The target was an ESAT-6-like protein from Mycobacteriaceae, a member of a family of small, helical secreted proteins. Its binding site ran along two long helices and the loop joining them, mixing exposed aromatic and aliphatic side chains with charged and small polar ones.

Target sequence: MSAPIHQNFPALHSSLDSMDGLGRALQTKVDELRSELNIWAGFWRGTAHDQAMTWSQNVTNQAEHSVQASVNYTATARQAVADMEAQEHTNAGIWT

The starting minibinder, 94 residues long: MNEEEEKKVIKFLEKAVENFKNFSEEEKKKAMKEVFEEFNYYAKEYTPIFGDKKKKIPKRKKYQKFFEAFLDFLIAFVKLDIEEMKEEEEEEEQ

Modelled complex:
């Protein structure tokens, strides 16, 4: 039942590295989408444009929020894994 | 990895794009909320220390690839609108 018996720290780190890579790929796409929206807004100077721009801006904000939440879960998990790994080394080392 | 599953996903996306033209703003918002909710659910549930189920990363990567494809679709949609506005502006300058 204790953490020392079944924590596979190399596998946990590998999984978190993979999640970080996916999170960075998603953030890159959100950044590209926002860049395109900025170009679009530069063309738009009147009040005649329709719901498409508002919809796209709202969707991009939601996408960034979701990607940031995923990145935050990964970062928090990585810190927790690092803390558990440090605690395991302390527990295993009676004099260290 | 499964060719038949990949083919089904591609065909589904093609059909979704065709239907997207005819969605109302509320239908578009609902569909996108469902995509975001599914992604957020798996992002939390498959994170090694937060989820109740210690599921393999490949399942999360599959759902994340869906989200990536969705973002690519949004990028293409915005670029198309930009191109149409550039064409309209050029016609007015003539």
């Amino acid at each position: 039942m204790s953490a020392p018996i079944h924590q596979n720290f190399p596998a946990l780190h590998s999984s978190l590295d993979s999640m970080d890579g996916l999170g960075r790929a998603l953030q890159t796409k959100v950044d590209e989408l926002r860049s395109e929206l900025n170009i679009w807004a530069g063309f738009w100077r009147g009040t005649a444009h329709d719901q498409a721009m508002t919809w796209s801006q709202n969707v991009t904000n939601q996408a960034e929020h979701s990607v940031q939440a995923s990145v935050n879960y990964t970062a928090t998990a990585r810190q927790a894994v690092a803390d558990m790994e440090a605690q395991e080394h302390t527990n295993a080392g009676i004099w260290t | 990895m499964n060719e038949e599953e990949e083919k089904k996903v591609i065909k589904f996306l093609e059909k979704a794009v065709e239907n997207f033209k005819n969605f109302s703003e509320e239908e578009k918002k609902k569909a996108m909320k469902e995509v975001f909710e599914e992604f957020n659910y798996y992002a939390k549930e498959y994170t090694p220390i937060f989820g109740d189920k210690k599921k393999k990363i490949p399942k999360r990567k599959k759902y994340q690839k869906f989200f990536e494809a969705f973002l690519d679709f949004l990028i293409a949609f915005v670029k198309l609108d930009i191109e149409e506005m550039k064409e309209e502006e050029e016609e007015e300058e003539q």

The binder's second helix initially lay along the target from Trp55 toward Tyr73, while its third ran from target Met19 to Phe43. Each step made substitutions in the current lead, the best binder up to that point. All structures and outcomes here are computed predictions, plausible but untested by experiment.

## Step 1: Positions 39 and 78

Phe39Leu with Val78Leu was predicted to be very harmful. Binder Phe39 had rested on target Ser66 and Ser70, and Val78 against target Glu36, Leu37 and Trp40. The variant had no reliable placement. Losing a ring or crowding the valine's niche could each have been responsible.

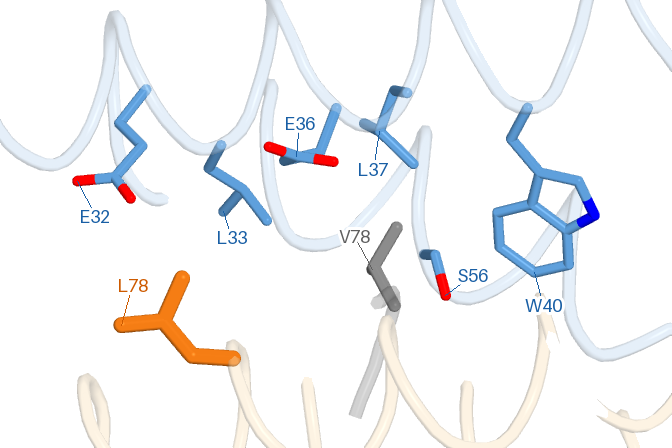
Val78Leu overlaid on the earlier pose near target Glu36, Leu37 and Trp40, with the old side chain gray, the new one orange and target residues blue. In every panel, a dashed line is a polar contact in that particular model; the text follows the consensus of the predictions, so the two can differ.

## Step 2: Positions 32 and 40

Predicted affinity increased greatly with Met32Phe and Asn40Ile, and this variant became the current lead. The binder shifted on the target. Met32 had touched target Trp55 and Val59, whereas Phe32 met Trp40. Ile40 gave up the asparagine's hydrogen bond to target Ser66 and packed on Asn58, Val59 and Gln62.

Binder Glu25 and Lys29 also reached target Trp44, and binder Lys33 reached Trp55. Better burial of this greasy surface probably helped, though neither substitution was tested alone.

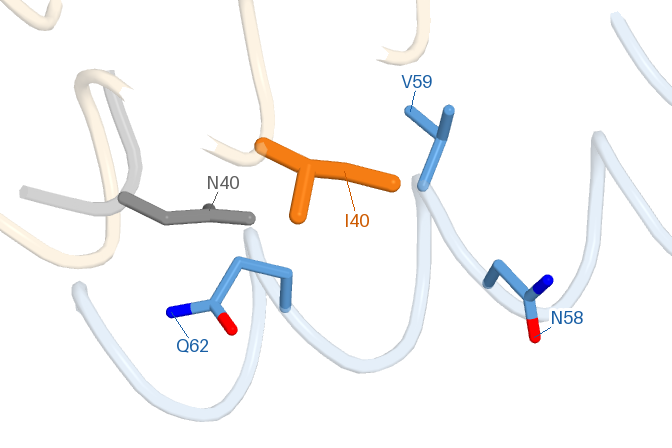
Asn40Ile beside target Asn58, Val59 and Gln62, with the old binder overlaid on the new pose.

## Step 3: Positions 25, 36 and 44

The combination of Glu25Leu, Phe36Leu and Lys44Phe scored far below the current lead. In a shifted pose, Leu25 added target Trp40, Ala48 and Ala52 to its Trp44 contact, and position 44 moved from target Gln62 to Ser66. However, binder Phe36 had bridged target Leu37, Trp40, Trp55 and Val59, and Leu36 kept only Val59. That loss may have outweighed the new packing.

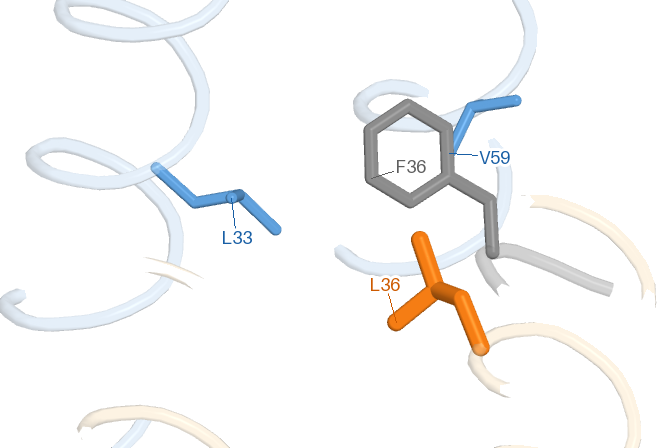
Phe36Leu near target Leu33 and Val59, with the old binder overlaid on the new pose.

## Step 4: Positions 67 and 75

Phe67Ile and Ile75Met together caused a large decrease in predicted affinity. Position 67 switched from target Ser66 to Leu26, while Met75 retained target Glu32 and Leu33 but exchanged Lys29 for Glu36. The binder also lost its hold on target Trp44. Both replacements were hydrophobic, so shape may have mattered, but the contacts offered no clear cause.

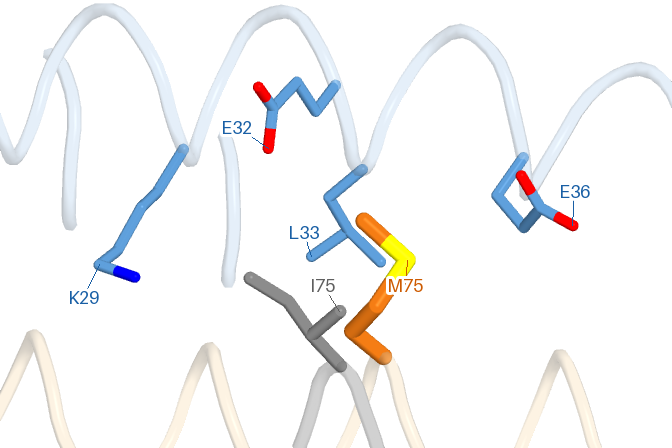
Ile75Met among target Lys29, Glu32, Leu33 and Glu36.

## Step 5: Positions 51, 53 and 79

Gly51Leu, Lys53Leu and Lys79Tyr were predicted to be strongly harmful as a group, leaving no dependable pose. Binder Gly51 and Lys53 had only grazed the area around target Tyr73, but Lys79 had formed a salt bridge with target Glu32, which tyrosine cannot do. Replacing glycine at the end of a helix might also have strained the turn.

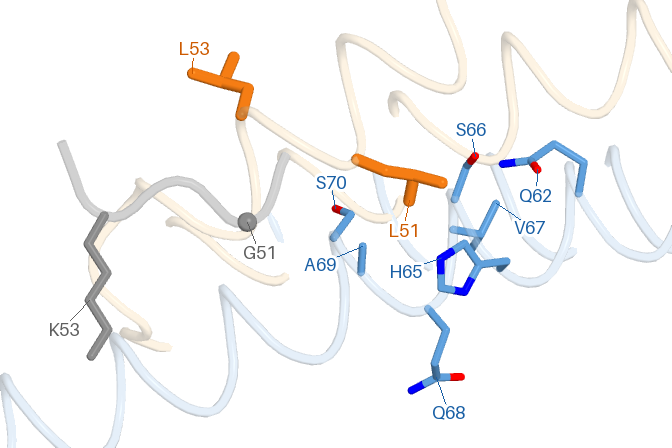
Lys53Leu and Gly51Leu overlaid on the earlier pose, with target Ser66, Ala69 and Ser70.

## Step 6: Positions 68 and 74

With Glu68His and Leu74Lys, the design scored far below the current lead and could not be placed reliably. Binder Glu68 had touched target Leu26 and formed a salt bridge with Lys29, while Leu74 had packed on target Leu33. Putting a charge against that leucine was a plausible cost, although the histidine's share was unresolved.

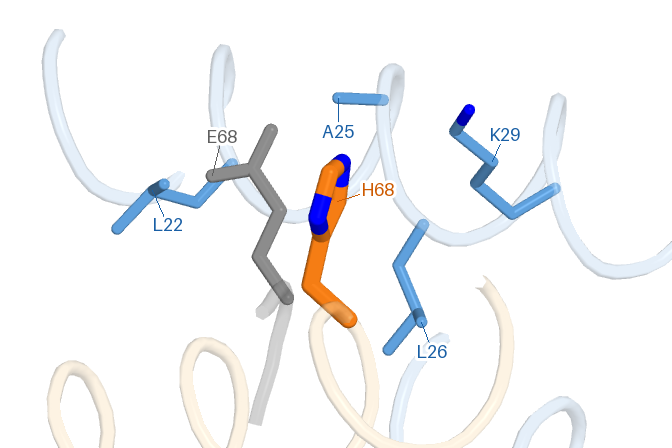
Glu68His near target Leu22, Ala25, Leu26 and Lys29.

## Step 7: Positions 71 and 72

Predicted affinity fell sharply with Leu71Gly and Asp72Glu, and the binding arrangement became uncertain. Binder Leu71 had covered target Lys29 and Val30, with Asp72 forming a salt bridge to the same lysine. Glutamate preserved the charge, making glycine the likelier culprit because it removes packing and tends to destabilize helices.

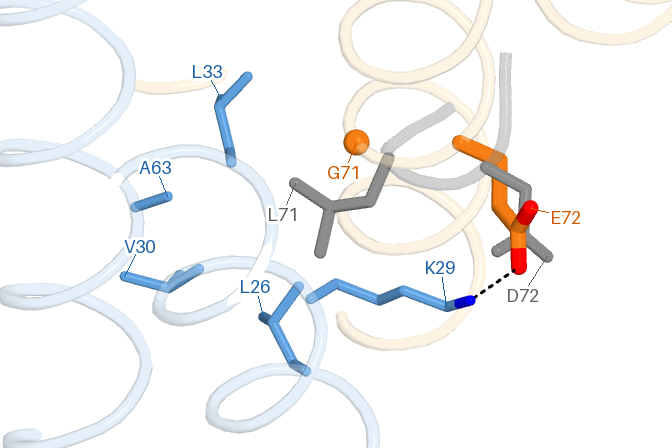
Leu71Gly and Asp72Glu near target Leu26, Lys29, Val30 and Leu33.

## Step 8: Positions 75 and 82

Pairing Ile75Glu with Ile82Tyr was predicted to be highly harmful, and no convincing complex emerged. Binder Ile75 had lain on target Lys29, Glu32 and Leu33, so glutamate may have been repelled by Glu32. Binder Ile82 had nestled among target Glu36, Ile39, Trp40 and Phe43, where tyrosine was perhaps too bulky.

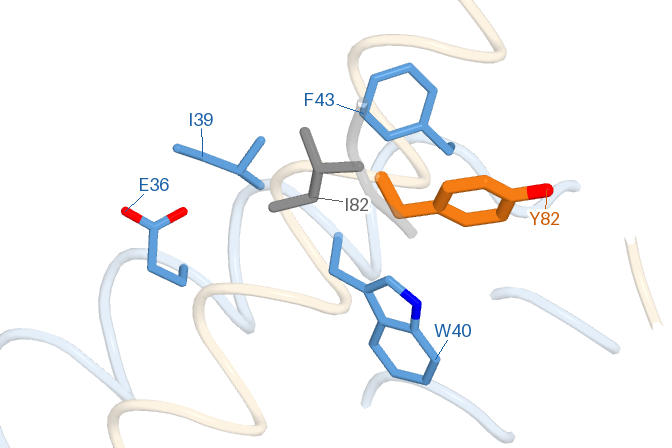
Ile82Tyr overlaid on the earlier pose by target Glu36, Ile39, Trp40 and Phe43.

## Step 9: Positions 29, 39 and 71

A variant carrying Lys29Asn, Phe39Tyr and Leu71Ala scored far lower, again without a trustworthy pose. The binder's Lys29 had packed on target Trp44 and hydrogen-bonded to Gln51, a long reach for asparagine. Tyrosine added a hydroxyl to a ring that had faced target Val59 and Ala63. Alanine, like glycine earlier, probably left target Val30 poorly covered.

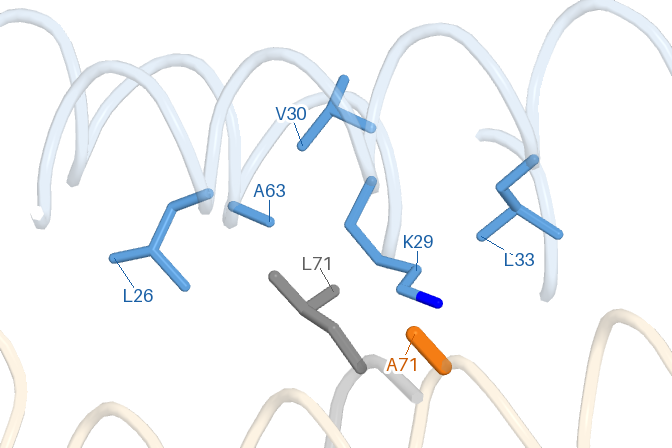
Leu71Ala near target Leu26, Lys29, Val30 and Leu33.

## Step 10: Positions 36, 79 and 86

Phe36Arg, Lys79Leu and Lys86Tyr brought a steep drop in predicted affinity. With no settled pose, only the old contacts offered clues. Arginine introduced charge where binder Phe36 had occupied a hydrophobic patch, leucine removed the salt bridge to target Glu32, and tyrosine replaced a lysine lying on target Phe43.

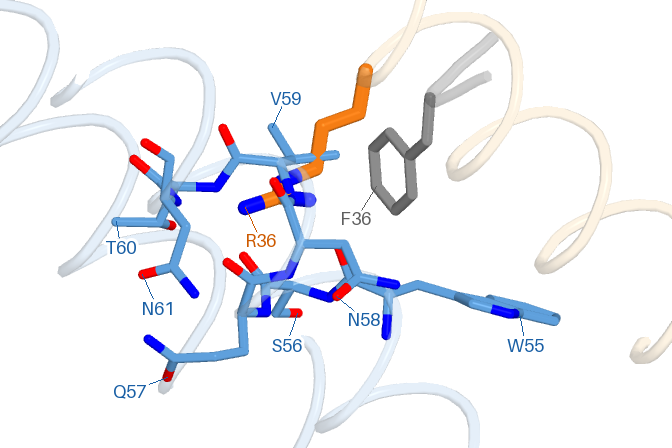
Phe36Arg overlaid on the earlier pose near target Trp55, Asn58 and Val59.

## Step 11: Positions 40 and 60

Ile40Ala with Arg60Met scored below the current lead. Met60 kept the arginine's contacts with target Met19 and Tyr73 and added Ala77. Ala40, however, lost target Asn58 and Val59 and only brushed Gln62, while binder Phe36 slipped off target Trp40. This suggested that isoleucine's bulk had been useful.

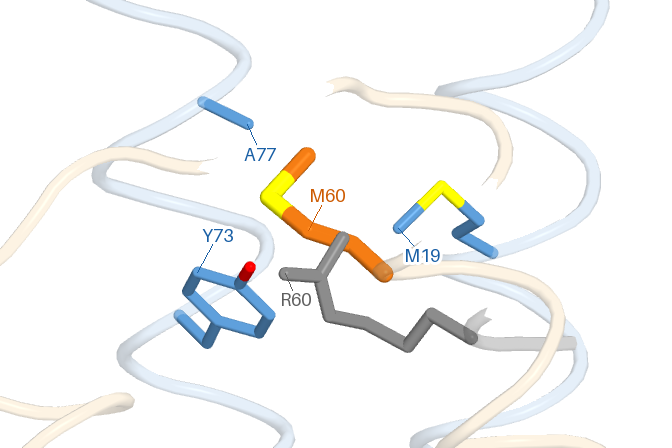
Arg60Met beside target Met19, Tyr73 and Ala77.

## Step 12: Positions 32, 36 and 44

Predicted affinity decreased greatly under Phe32Met, Phe36Leu and Lys44Ser. Met32 still touched target Trp40, Leu36 kept its predecessor's partners except target Leu37, and Ser44 hardly reached target Gln62. These were modest changes for so large an effect. Possibly the flat rings had fitted the target's tryptophans better than aliphatic chains could.

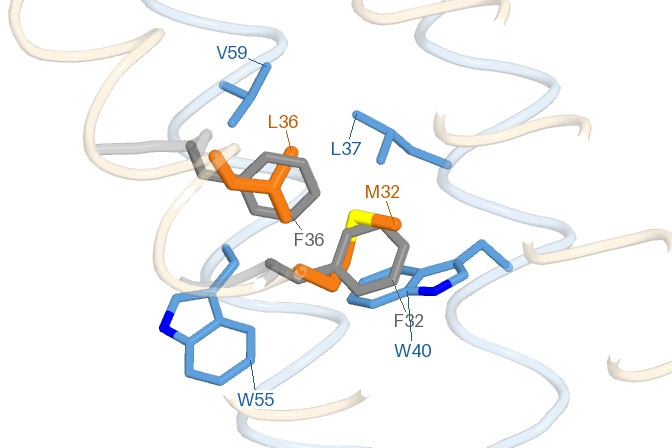
Phe36Leu and Phe32Met with target Leu37, Trp40, Trp55 and Val59.

## Step 13: Positions 36 and 78

Phe36Gln plus Val78Tyr was predicted to be very harmful. Gln36 stayed on target Trp55 and Val59 but lost Leu37 and Trp40. Tyr78 touched both of those, and exchanged target Glu36 for Leu33. Either the polar glutamine or the larger tyrosine may have spoiled the fit where the binder's helices met.

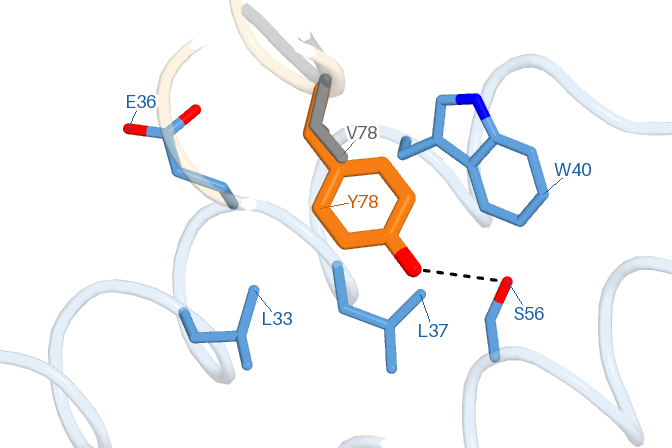
Val78Tyr among target Leu33, Glu36, Leu37 and Trp40.

## Step 14: Positions 72, 74 and 82

The set Asp72Trp, Leu74Phe and Ile82Pro scored far below the current lead and yielded no credible pose. Tryptophan removed a salt bridge to target Lys29, and phenylalanine added bulk by target Leu33. Proline probably distorted the binder's third helix where it met target Ile39 and Trp40.

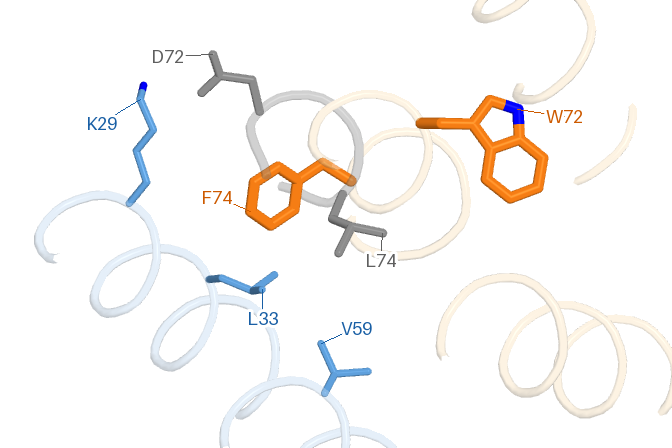
Leu74Phe and Asp72Trp overlaid on the earlier pose near target Lys29, Leu33 and Val59.

## Step 15: Positions 50 and 55

Phe50Val with Lys55Thr was predicted to be helpful, and both were carried forward. Binder Phe50 had touched target Ser66, Ala69 and Ser70, whereas Val50 met only Ser70. Lys55 had skimmed target Tyr73, and Thr55 had no stable partner. The contacts did not explain the gain, though smaller side chains might have eased the fit around the binder's loop.

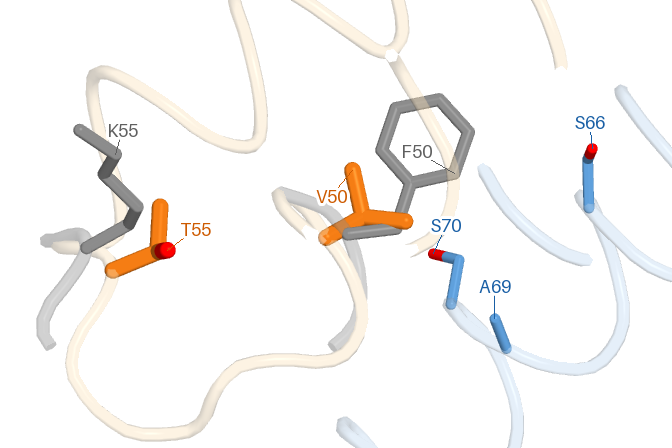
Phe50Val and Lys55Thr with target Ser66, Ala69 and Ser70.

## Step 16: Positions 56, 60 and 68

Lys56Ser, Arg60Ala and Glu68Leu increased predicted affinity and were all kept. Binder Lys56 had lacked a steady partner, while Ser56 made a backbone hydrogen bond to target Tyr73. Ala60 stayed on that tyrosine but lost target Met19. Leu68 gave up the salt bridge to target Lys29, yet packed on Ala25 as well as Leu26 and Lys29.

Binder Tyr46 also gained a hydrogen bond to target Ser70. Closer seating of the loop and added nonpolar contact may both have contributed.

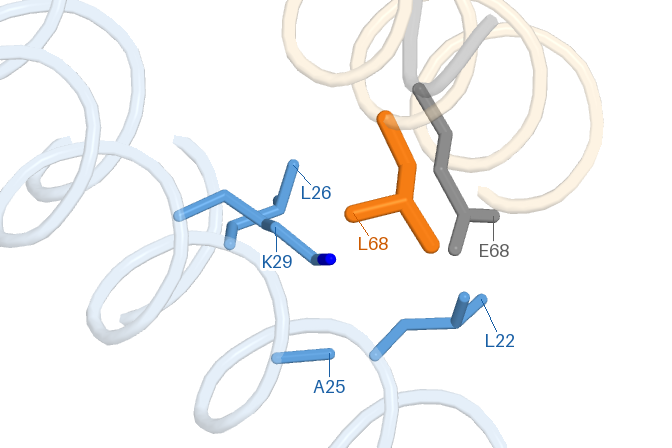
Glu68Leu beside target Leu22, Ala25, Leu26 and Lys29.

## The resulting design

The best design combined Met32Phe, Asn40Ile, Phe50Val, Lys55Thr, Lys56Ser, Arg60Ala and Glu68Leu. It scored far above the start, with a confidently predicted interface.

Final sequence: MNEEEEKKVIKFLEKAVENFKNFSEEEKKKAFKEVFEEFIYYAKEYTPIVGDKKTSIPKAKKYQKFFLAFLDFLIAFVKLDIEEMKEEEEEEEQ

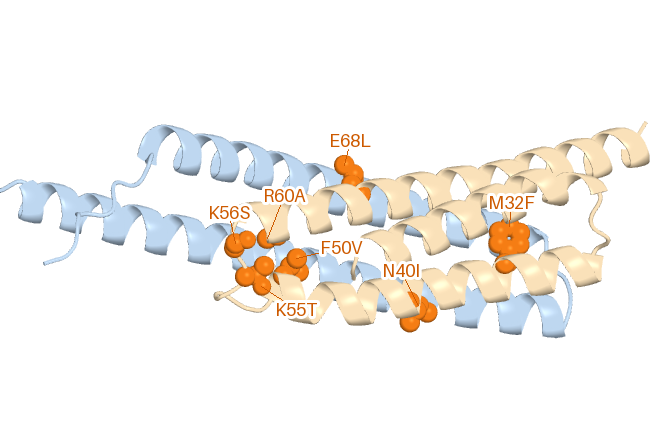
The final complex, with the target pale blue, the binder pale orange and side chains that differ from the start as orange spheres.

Because substitutions always came in groups, preferences at single positions remained inferences. The predictions favored covering the target's Leu37, Trp40, Trp55 and Val59 patch with aromatic rings at binder positions 32 and 36, supported by Phe39 and Ile40. Every variant that replaced Phe36 scored far lower.

Along the third helix, they favored aliphatic side chains of matching size: binder Leu68, Leu71, Leu74, Ile75, Val78 and Ile82 against the target stretch from Ala25 to Trp40. Binder Asp72 and Lys79 supplied charges opposite to target Lys29 and Glu32, whereas the salt bridge from position 68 appeared dispensable. Near target Ala69 and Tyr73, small residues at binder positions 50, 55, 56 and 60 were favored, with the loop backbone hydrogen-bonding to the tyrosine.

The changes to avoid, according to these predictions, were charged or polar groups at the hydrophobic contacts, extra bulk at binder positions 78 and 82, shrinking Ile40 or Leu71, and glycine or proline within the third helix.